# Reading a nanobody interface on chicken glutathione S-transferase

The starting design is a nanobody set against a helical face of the C-terminal domain of chicken glutathione S-transferase.

Target sequence: DLKERALIDMYVEGLADLYELIMMNVVQPADKKEEHLANALDKAANRYFPVFEKVLKDHGHDFLVGNKLSRADVHLLETILAVEESKPDALAKFPLLQSFKARTSNIPNIKKFLQPGSQRKPRL

Starting nanobody: QVQLVESGGGLVRTGGSLRLSCAASGSLDRNYFMKWYRQAPGLQREWIATIGRRGHKSYASSVEGRFTGSRENEETVYLYLNNLEPEDTAVYYCEVLLLFSGRSYWGQGTQVTVSS

Modelled complex:
Amino acid sequence: DLKERALIDMYVEGLADLYELIMMNVVQPADKKEEHLANALDKAANRYFPVFEKVLKDHGHDFLVGNKLSRADVHLLETILAVEESKPDALAKFPLLQSFKARTSNIPNIKKFLQPGSQRKPRL
Amino acid sequence: QVQLVESGGGLVRTGGSLRLSCAASGSLDRNYFMKWYRQAPGLQREWIATIGRRGHKSYASSVEGRFTGSRENEETVYLYLNNLEPEDTAVYYCEVLLLFSGRSYWGQGTQVTVSS
């Protein structure tokens, strides 16, 4: 479905932007980390997570698009996990994202795919 | 393996500008950062900028407002050096940090010399 593909692409791009912002902080020198982490977490809590919480609330389904698993869901989970490495209570205000995380993390293919060793193999 | 080539350095007068480039070749992860450093004679290498694959940027306080990073494409980033001062004289290096492998690759550097 072209409409569904467009939504998936839009969500993935937004999540990739947040993910890069979080990961940029992780890789910066120590004296820059605290300021930039606060900014990244603020955007997660006030710009990104509310949008995805509302998406799940508005349709009531288990997944972001089309009531079925898509790469948007994988990217959302990946981004949530990255945020939680810095702020474990990041989802406290987002009960649907909490349920989403628990549900999606237990899908066997996604759980296997997210294991650090399987995704971090050297290219050469 | 990733190879990096910096270019664009040269001699410039105080107040002048230069554009440095860093071109990567080889296989990049889907998530990586291109970082700029410089090393002045007798000093330790100093981080000056980080540029994400999607364009997020961060700068050291010493250069913020004067230096601007940008990404040309998947393999090439620029660093615009404006309002240069003699204290900016250094060899400028780029690094690519591959997030999932954790590996870093460095270029050979490009010399920037700022005369008074």
């Amino acid at each position: 479905d072209l409409k569904e593909r467009a939504l998936i692409d839009m969500y993935v791009e937004g999540l990739a932007d947040l993910y890069e912002l979080i990961m940029m902080n992780v890789v910066q020198p120590a004296d820059k980390k605290e300021e930039h982490l606060a900014n990244a977490l603020d955007k997660a809590a006030n710009r990104y997570f509310p949008v995805f919480e509302k998406v799940l609330k508005d349709h009531g389904h288990d997944f972001l698009v089309g009531n079925k698993l898509s790469r948007a869901d994988v990217h959302l989970l990946e981004t949530i996990l990255a945020v939680e490495e810095s702020k474990p209570d990041a989802l406290a205000k987002f009960p649907l994202l909490q349920s989403f995380k628990a549900r999606t993390s237990n899908i066997p293919n996604i759980k296997k795919f997210l294991q650090p060793g399987s995704q971090r193999k050297p290219r050469l | 393996q990733v190879q990096l080539v910096e270019s664009g350095g040269g001699l410039v007068r105080t107040g002048g500008s230069l554009r440095l480039s860093c071109a990567a070749s080889g296989s990049l992860d889907r998530n990586y950062f291109m970082k700029w450093y410089r090393q002045a004679p007798g000093l330790q290498r100093e981080w000056i900028a980080t540029i994400g694959r999607r364009g997020h940027k961060s700068y050291a306080s010493s250069v913020e407002g004067r230096f601007t990073g940008s990404r040309e494409n998947e393999e090439t980033v620029y660093l615009y050096l404006n309002n240069l001062e003699p204290e900016d004289t250094a060899v400028y290096y780029c690094e690519v940090l591959l997030l999932f492998s954790g590996r870093s690759y460095w270029g050979q550097g490009t010399q920037v010399t700022v005369s008074s």

Residues are numbered sequentially along each chain, without an antibody numbering scheme. All structures and binding effects here are computed, not measured.

The binder's CDR2 loop meets an acidic stretch of the target: binder R54 forms a salt bridge with target E13, and binder R53 through H56 hydrogen-bond to target E20. Binder F33 in CDR1 and L97 and L99 in CDR3 cover a hydrophobic patch formed by target M23, M24 and V27. Binder F100 reaches target R120, in a loop near the end of the chain.

Each trial makes one mutation in the binder and compares the result with the parent sequence, the best design up to that point.

## CDR1 and CDR2 along the target helix

Q: Binder S27, in CDR1, has no stable contact with the target. Is S27R predicted to be deleterious to binding?

A: No, it is predicted to be about neutral. Arginine finds no lasting partner either, so its charge probably has nothing to act on. The parent sequence is kept.

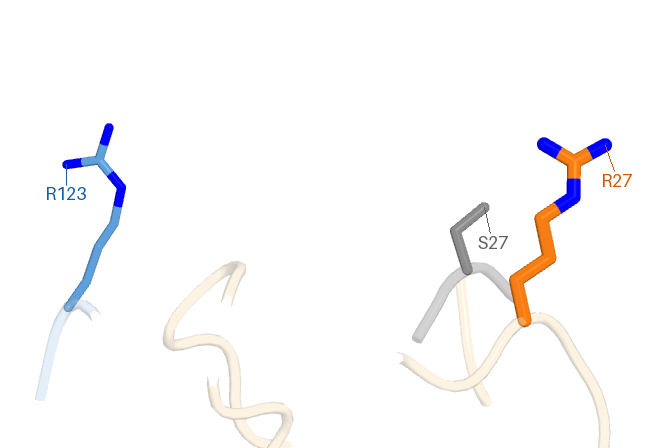
S27R near target R123, with the old side chain gray, the new one orange and target residues blue. The close-ups each come from a single predicted structure, whose polar contacts are dashed; only those that persist from model to model count as bonds in the text.

Q: Binder H56, in CDR2, lies against target D17, E20 and L21 and hydrogen-bonds to E20. Assume H56R were introduced. Is binding predicted to drop?

A: No, it is predicted to rise, and H56R enters the parent sequence. Arginine forms salt bridges with target D17 and E20 and reaches target M24. The pose shifts, and binder R30 pairs with target E13. A positive charge plausibly suits this acidic surface, although the rearrangement may matter as much.

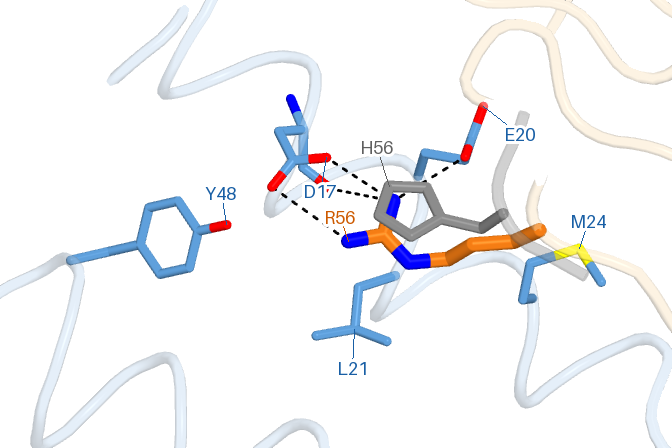
H56R with target D17, E20, L21 and M24.

## The hydrophobic patch

Q: Binder F33 rests on target M23, M24 and V27. Does F33V disrupt the predicted association?

A: Yes, the modelled association is weaker, so F33 stays. Valine touches only target E20. It is probably too short to cover the nonpolar surface that the ring spans.

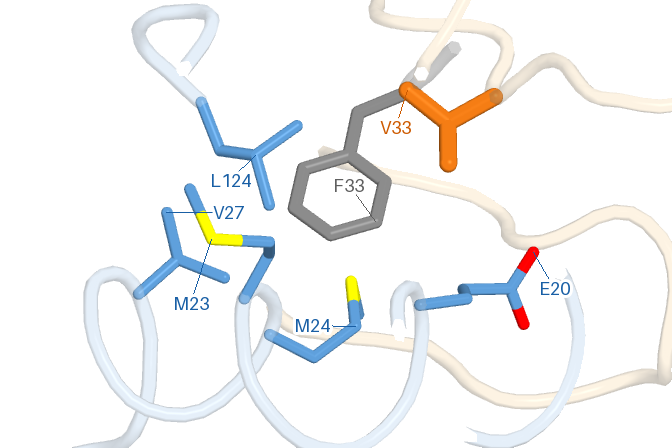
F33V with target E20, M23, M24 and V27.

Q: Binder L99, in CDR3, contacts target Y19 and M23. In what direction, if any, would L99F move predicted binding?

A: Sharply downward, and L99 is retained. The variant has no reliable placement on the target, so its contacts cannot be read. A rigid ring may not fit the space that leucine occupies.

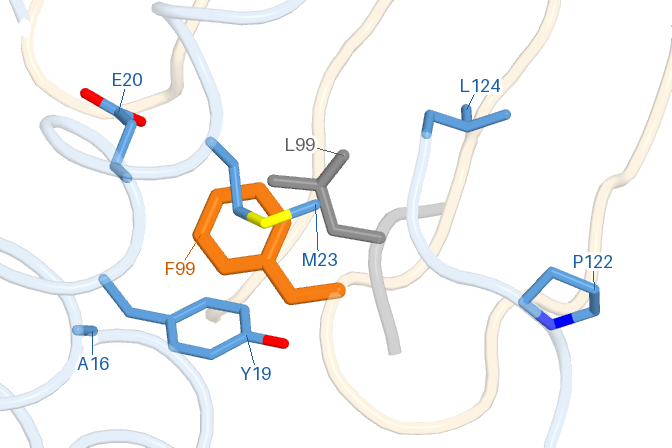
L99F with target Y19, M23 and their neighbors.

## CDR3 and the target's tail

Q: Binder L97 only grazes target R123 and L124 in the current pose. Does L97I sacrifice predicted binding strength?

A: No, predicted strength improves, and the parent sequence now carries H56R+L97I. Isoleucine nestles against target P122, R123 and L124, while binder K35 gains a hydrogen bond to the backbone of target L124. Isoleucine is the same size as leucine but branches closer to the backbone, so the benefit probably comes from shape.

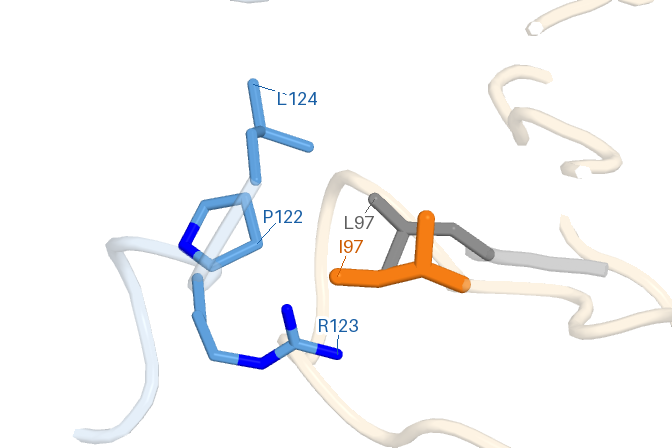
L97I with target P122, R123 and L124.

Q: Binder F100, in CDR3, now sits against target E78 and F113. Is F100W predicted to be deleterious?

A: No, the prediction is essentially unchanged, and F100 stays. Tryptophan contacts target H75 and E78. The site seems to accept either large aromatic side chain, with no reward for the extra bulk.

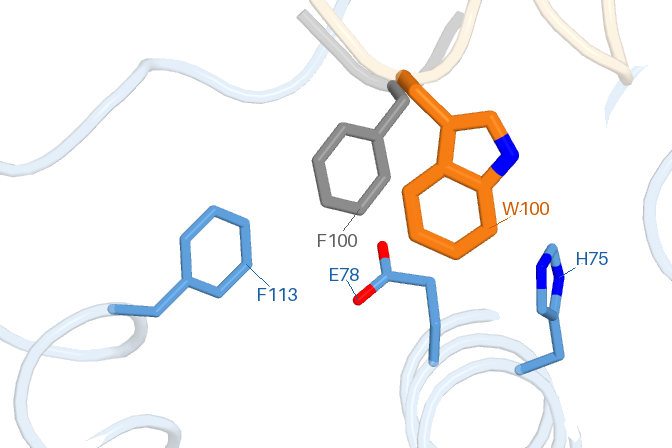
F100W with target H75, E78 and F113.

## Polar contacts and the CDR2 turn

Q: Binder K35, in CDR1, hydrogen-bonds to the backbone of target L124 but lies near the like charge of target R123. Assume K35N were introduced. Is binding predicted to drop?

A: Yes, it is predicted to drop steeply, so K35 remains. Asparagine just brushes target V27, the pose shifts, and binder F33 loses target V27 and L124. Lysine's reach to the target backbone appears to outweigh any repulsion.

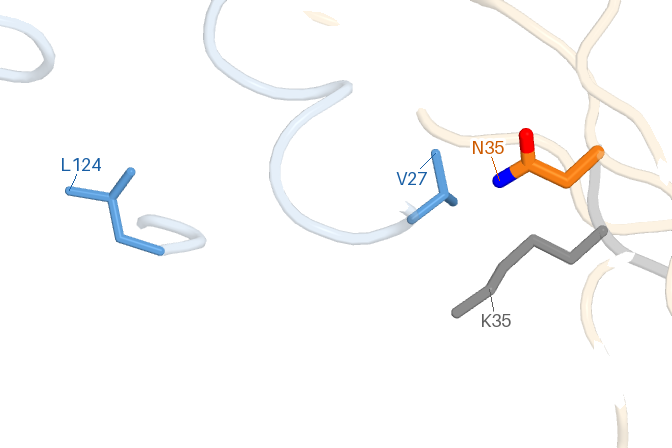
K35N with target V27 and L124.

Q: Binder G55, in CDR2, makes only a glancing contact with target E20. Does G55S disrupt the predicted association?

A: Yes, severely, and glycine is kept. Serine makes no consistent contact, and neighboring binder R54 loses both its salt bridge to target E13 and its backbone hydrogen bond to target E20. Glycine can adopt backbone angles that other residues resist, and this turn may need them to position R54.

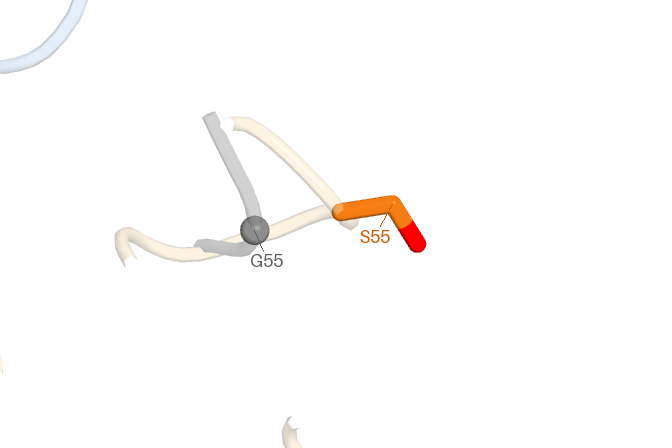
G55S, with no target residue close enough to be drawn.

## CDR1 and CDR3 around the patch

Q: Binder N31, in CDR1, leans on target Y19. In what direction, if any, would N31M move predicted binding?

A: Downward, so the parent sequence stands. Methionine keeps target Y19 and adds target A16, so lost contact does not explain the decline. A long, flexible side chain may simply be awkward here.

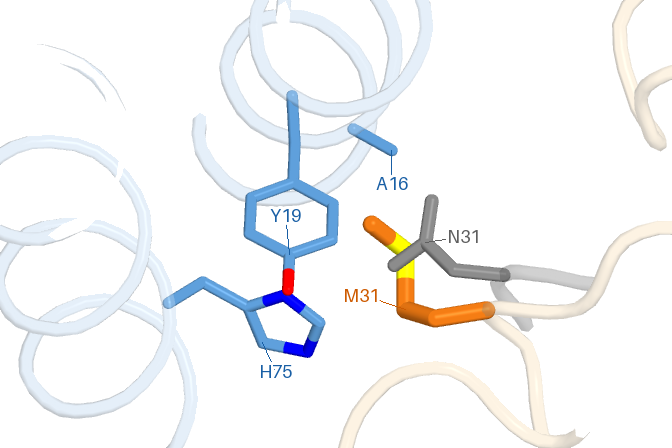
N31M with target A16, Y19 and H75.

Q: Binder F100 touches target E78 and F113. Does F100T sacrifice predicted binding strength?

A: Yes, predicted strength falls, and F100 is retained. Threonine contacts target Q119 instead, the pose shifts, and binder F33 and K35 both lose target L124. Since tryptophan is tolerated, a broad ring here probably helps seat the binder.

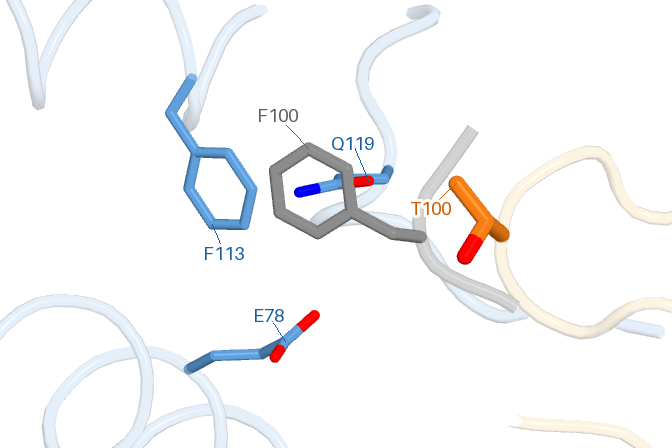
F100T with target E78, F113 and Q119.

Q: Binder N31 still lies against target Y19. Is N31G predicted to be deleterious?

A: No, it comes out about neutral, and N31 stays. Glycine gives up the contact, while binder F33, R54 and L99 gain interactions with target E20. Either the asparagine contributes little or these gains offset its loss.

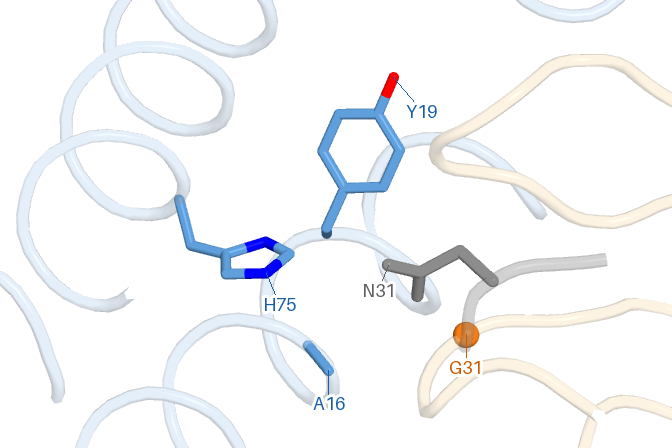
N31G with target A16, Y19 and H75.

Q: Binder G102, in CDR3, lightly touches target P122. Assume G102V were introduced. Is binding predicted to drop?

A: Yes, a large drop is predicted, and G102 remains. No trustworthy pose emerges. A branched side chain could crowd the target's tail or distort CDR3, but there are no contacts to show which.

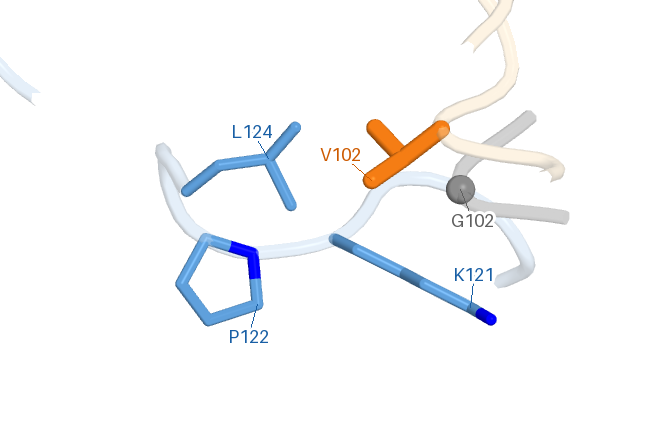
G102V with target K121, P122 and L124.

Q: With I97 in the parent sequence, binder F33 contacts target L124 as well as M23, M24 and V27. Does F33V disrupt the predicted association in this setting?

A: Yes, and more severely than before, so it is again set aside. This time the binder has no dependable position on the target. The neighboring isoleucine evidently cannot make up for the missing ring.

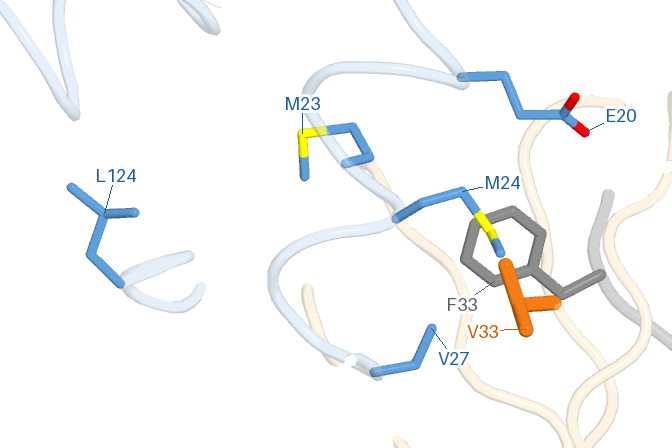
F33V with target M23, M24, V27 and L124.

Q: Binder F33 spans target M23, M24, V27 and L124. In what direction, if any, would F33W move predicted binding?

A: Far downward, and F33 stays. The complex cannot be modelled with confidence. Tryptophan is aromatic but may be too large, which together with valine suggests a close size requirement.

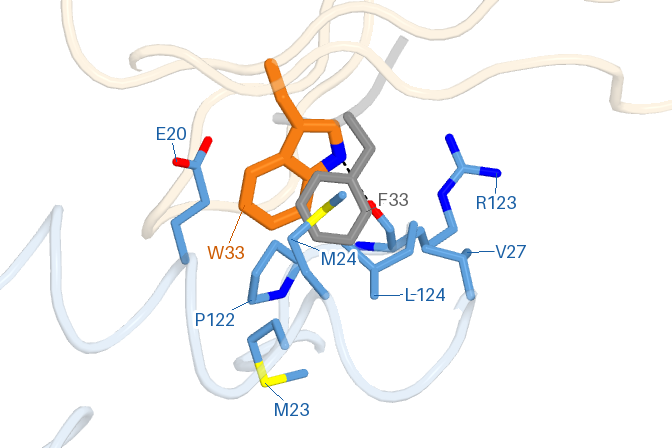
F33W with target M23, M24, V27, L124 and their neighbors.

## The acidic stretch and neighboring CDR1

Q: Binder R56 forms salt bridges with target D17 and E20 and contacts target L21 and M24. Does R56H, which restores the starting residue, sacrifice predicted binding strength?

A: No, predicted strength improves, and the parent sequence takes H56 while keeping I97. Histidine lies against target D17, E20 and L21 and hydrogen-bonds to E20. The pose shifts again: binder K35 trades the backbone of target L124 for that of V27, and binder W47 regains target K32.

Arginine is thus favored alongside L97, and histidine alongside I97. The two positions may be coupled through the pose, though the contacts do not settle why. Salt bridges alone are no guarantee of a better prediction.

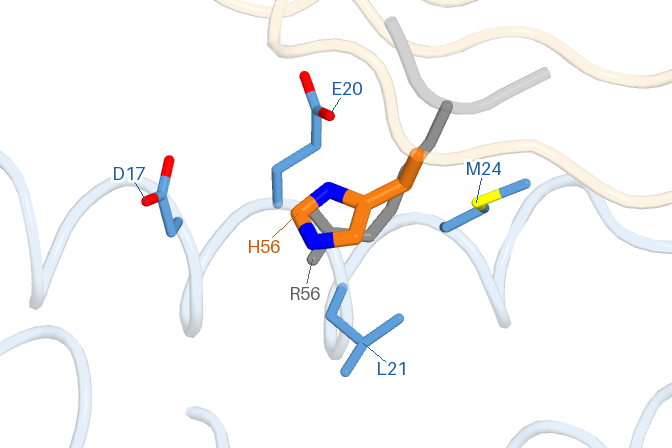
R56H with target D17, E20, L21 and M24.

Q: Binder N31 now only skims target Y19. Is N31V predicted to be deleterious?

A: No, the predicted effect is about neutral, and N31 is kept. Valine meets target Y19 more fully, while binder T50 loses a hydrogen bond to target Q28. Position 31 seems to tolerate compact residues without gaining from them.

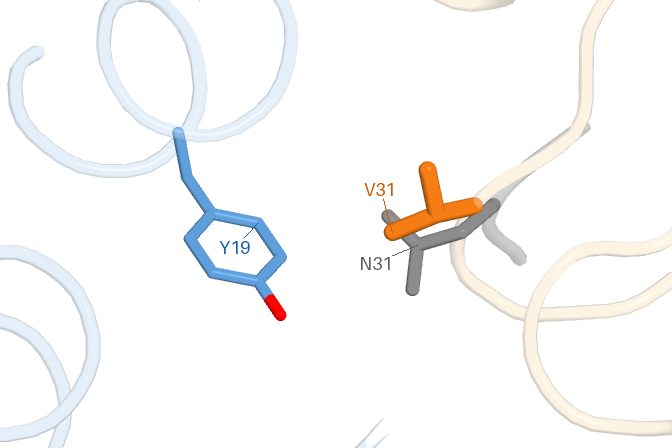
N31V with target Y19.

Q: Binder F33 covers target E20, M23, M24 and V27. Assume F33G were introduced. Is binding predicted to drop?

A: Yes, it is predicted to drop heavily, and F33 remains. No convincing pose is found. Removing the side chain probably leaves a cavity over the hydrophobic patch.

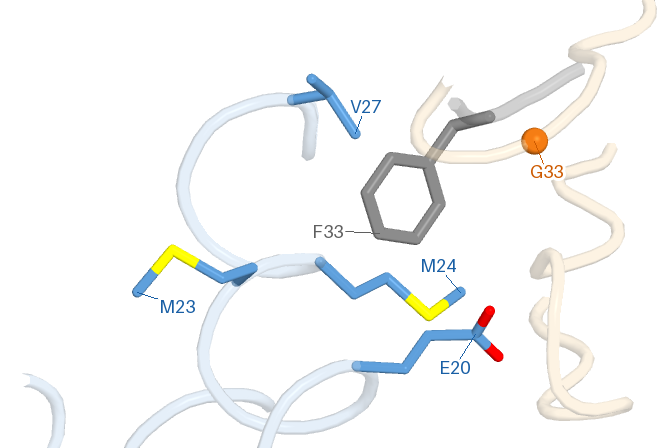
F33G laid onto the parent's pose, with target E20, M23, M24 and V27.

## The interface as a whole

The best design overall differs from the start only by L97I, yet its predicted binding is far better and its interface is modelled with confidence.

Final nanobody: QVQLVESGGGLVRTGGSLRLSCAASGSLDRNYFMKWYRQAPGLQREWIATIGRRGHKSYASSVEGRFTGSRENEETVYLYLNNLEPEDTAVYYCEVILLFSGRSYWGQGTQVTVSS

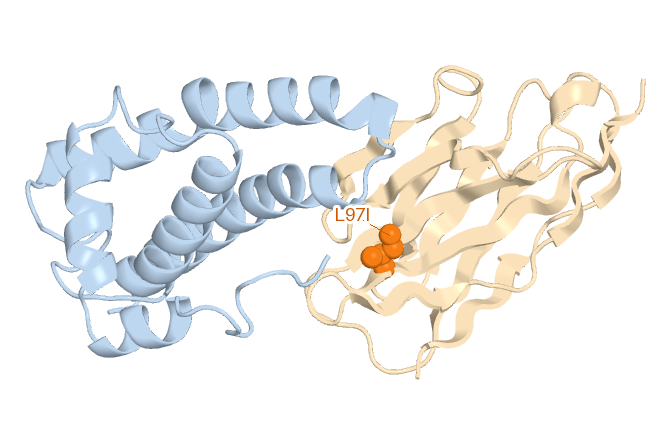
The final complex, with the target pale blue, the binder pale orange and the changed side chain, I97, as orange spheres.

In this model, binder I97 contacts target V27 and L124. Binder L99 and F100 both touch target P122 and hydrogen-bond through their backbones to target R123, so CDR3 appears to tie the target's tail to the helical patch.

Over target M23, M24 and V27, the predictions favor a closely fitted hydrophobic group: phenylalanine at binder 33, isoleucine at 97 and leucine at 99. They also favor a large aromatic at binder 100 and a long lysine at 35 that can reach the target backbone. Against target E13, D17 and E20, the favored design uses binder R54 for salt bridges and H56 for a hydrogen bond, with the preference at 56 depending on context.

The predictions argue against resizing binder F33, putting phenylalanine at 99, shortening K35 or F100, or adding side chains at G55 and G102. Binder positions 27 and 31 offer no predicted gain from the residues tried, and methionine at 31 is best avoided.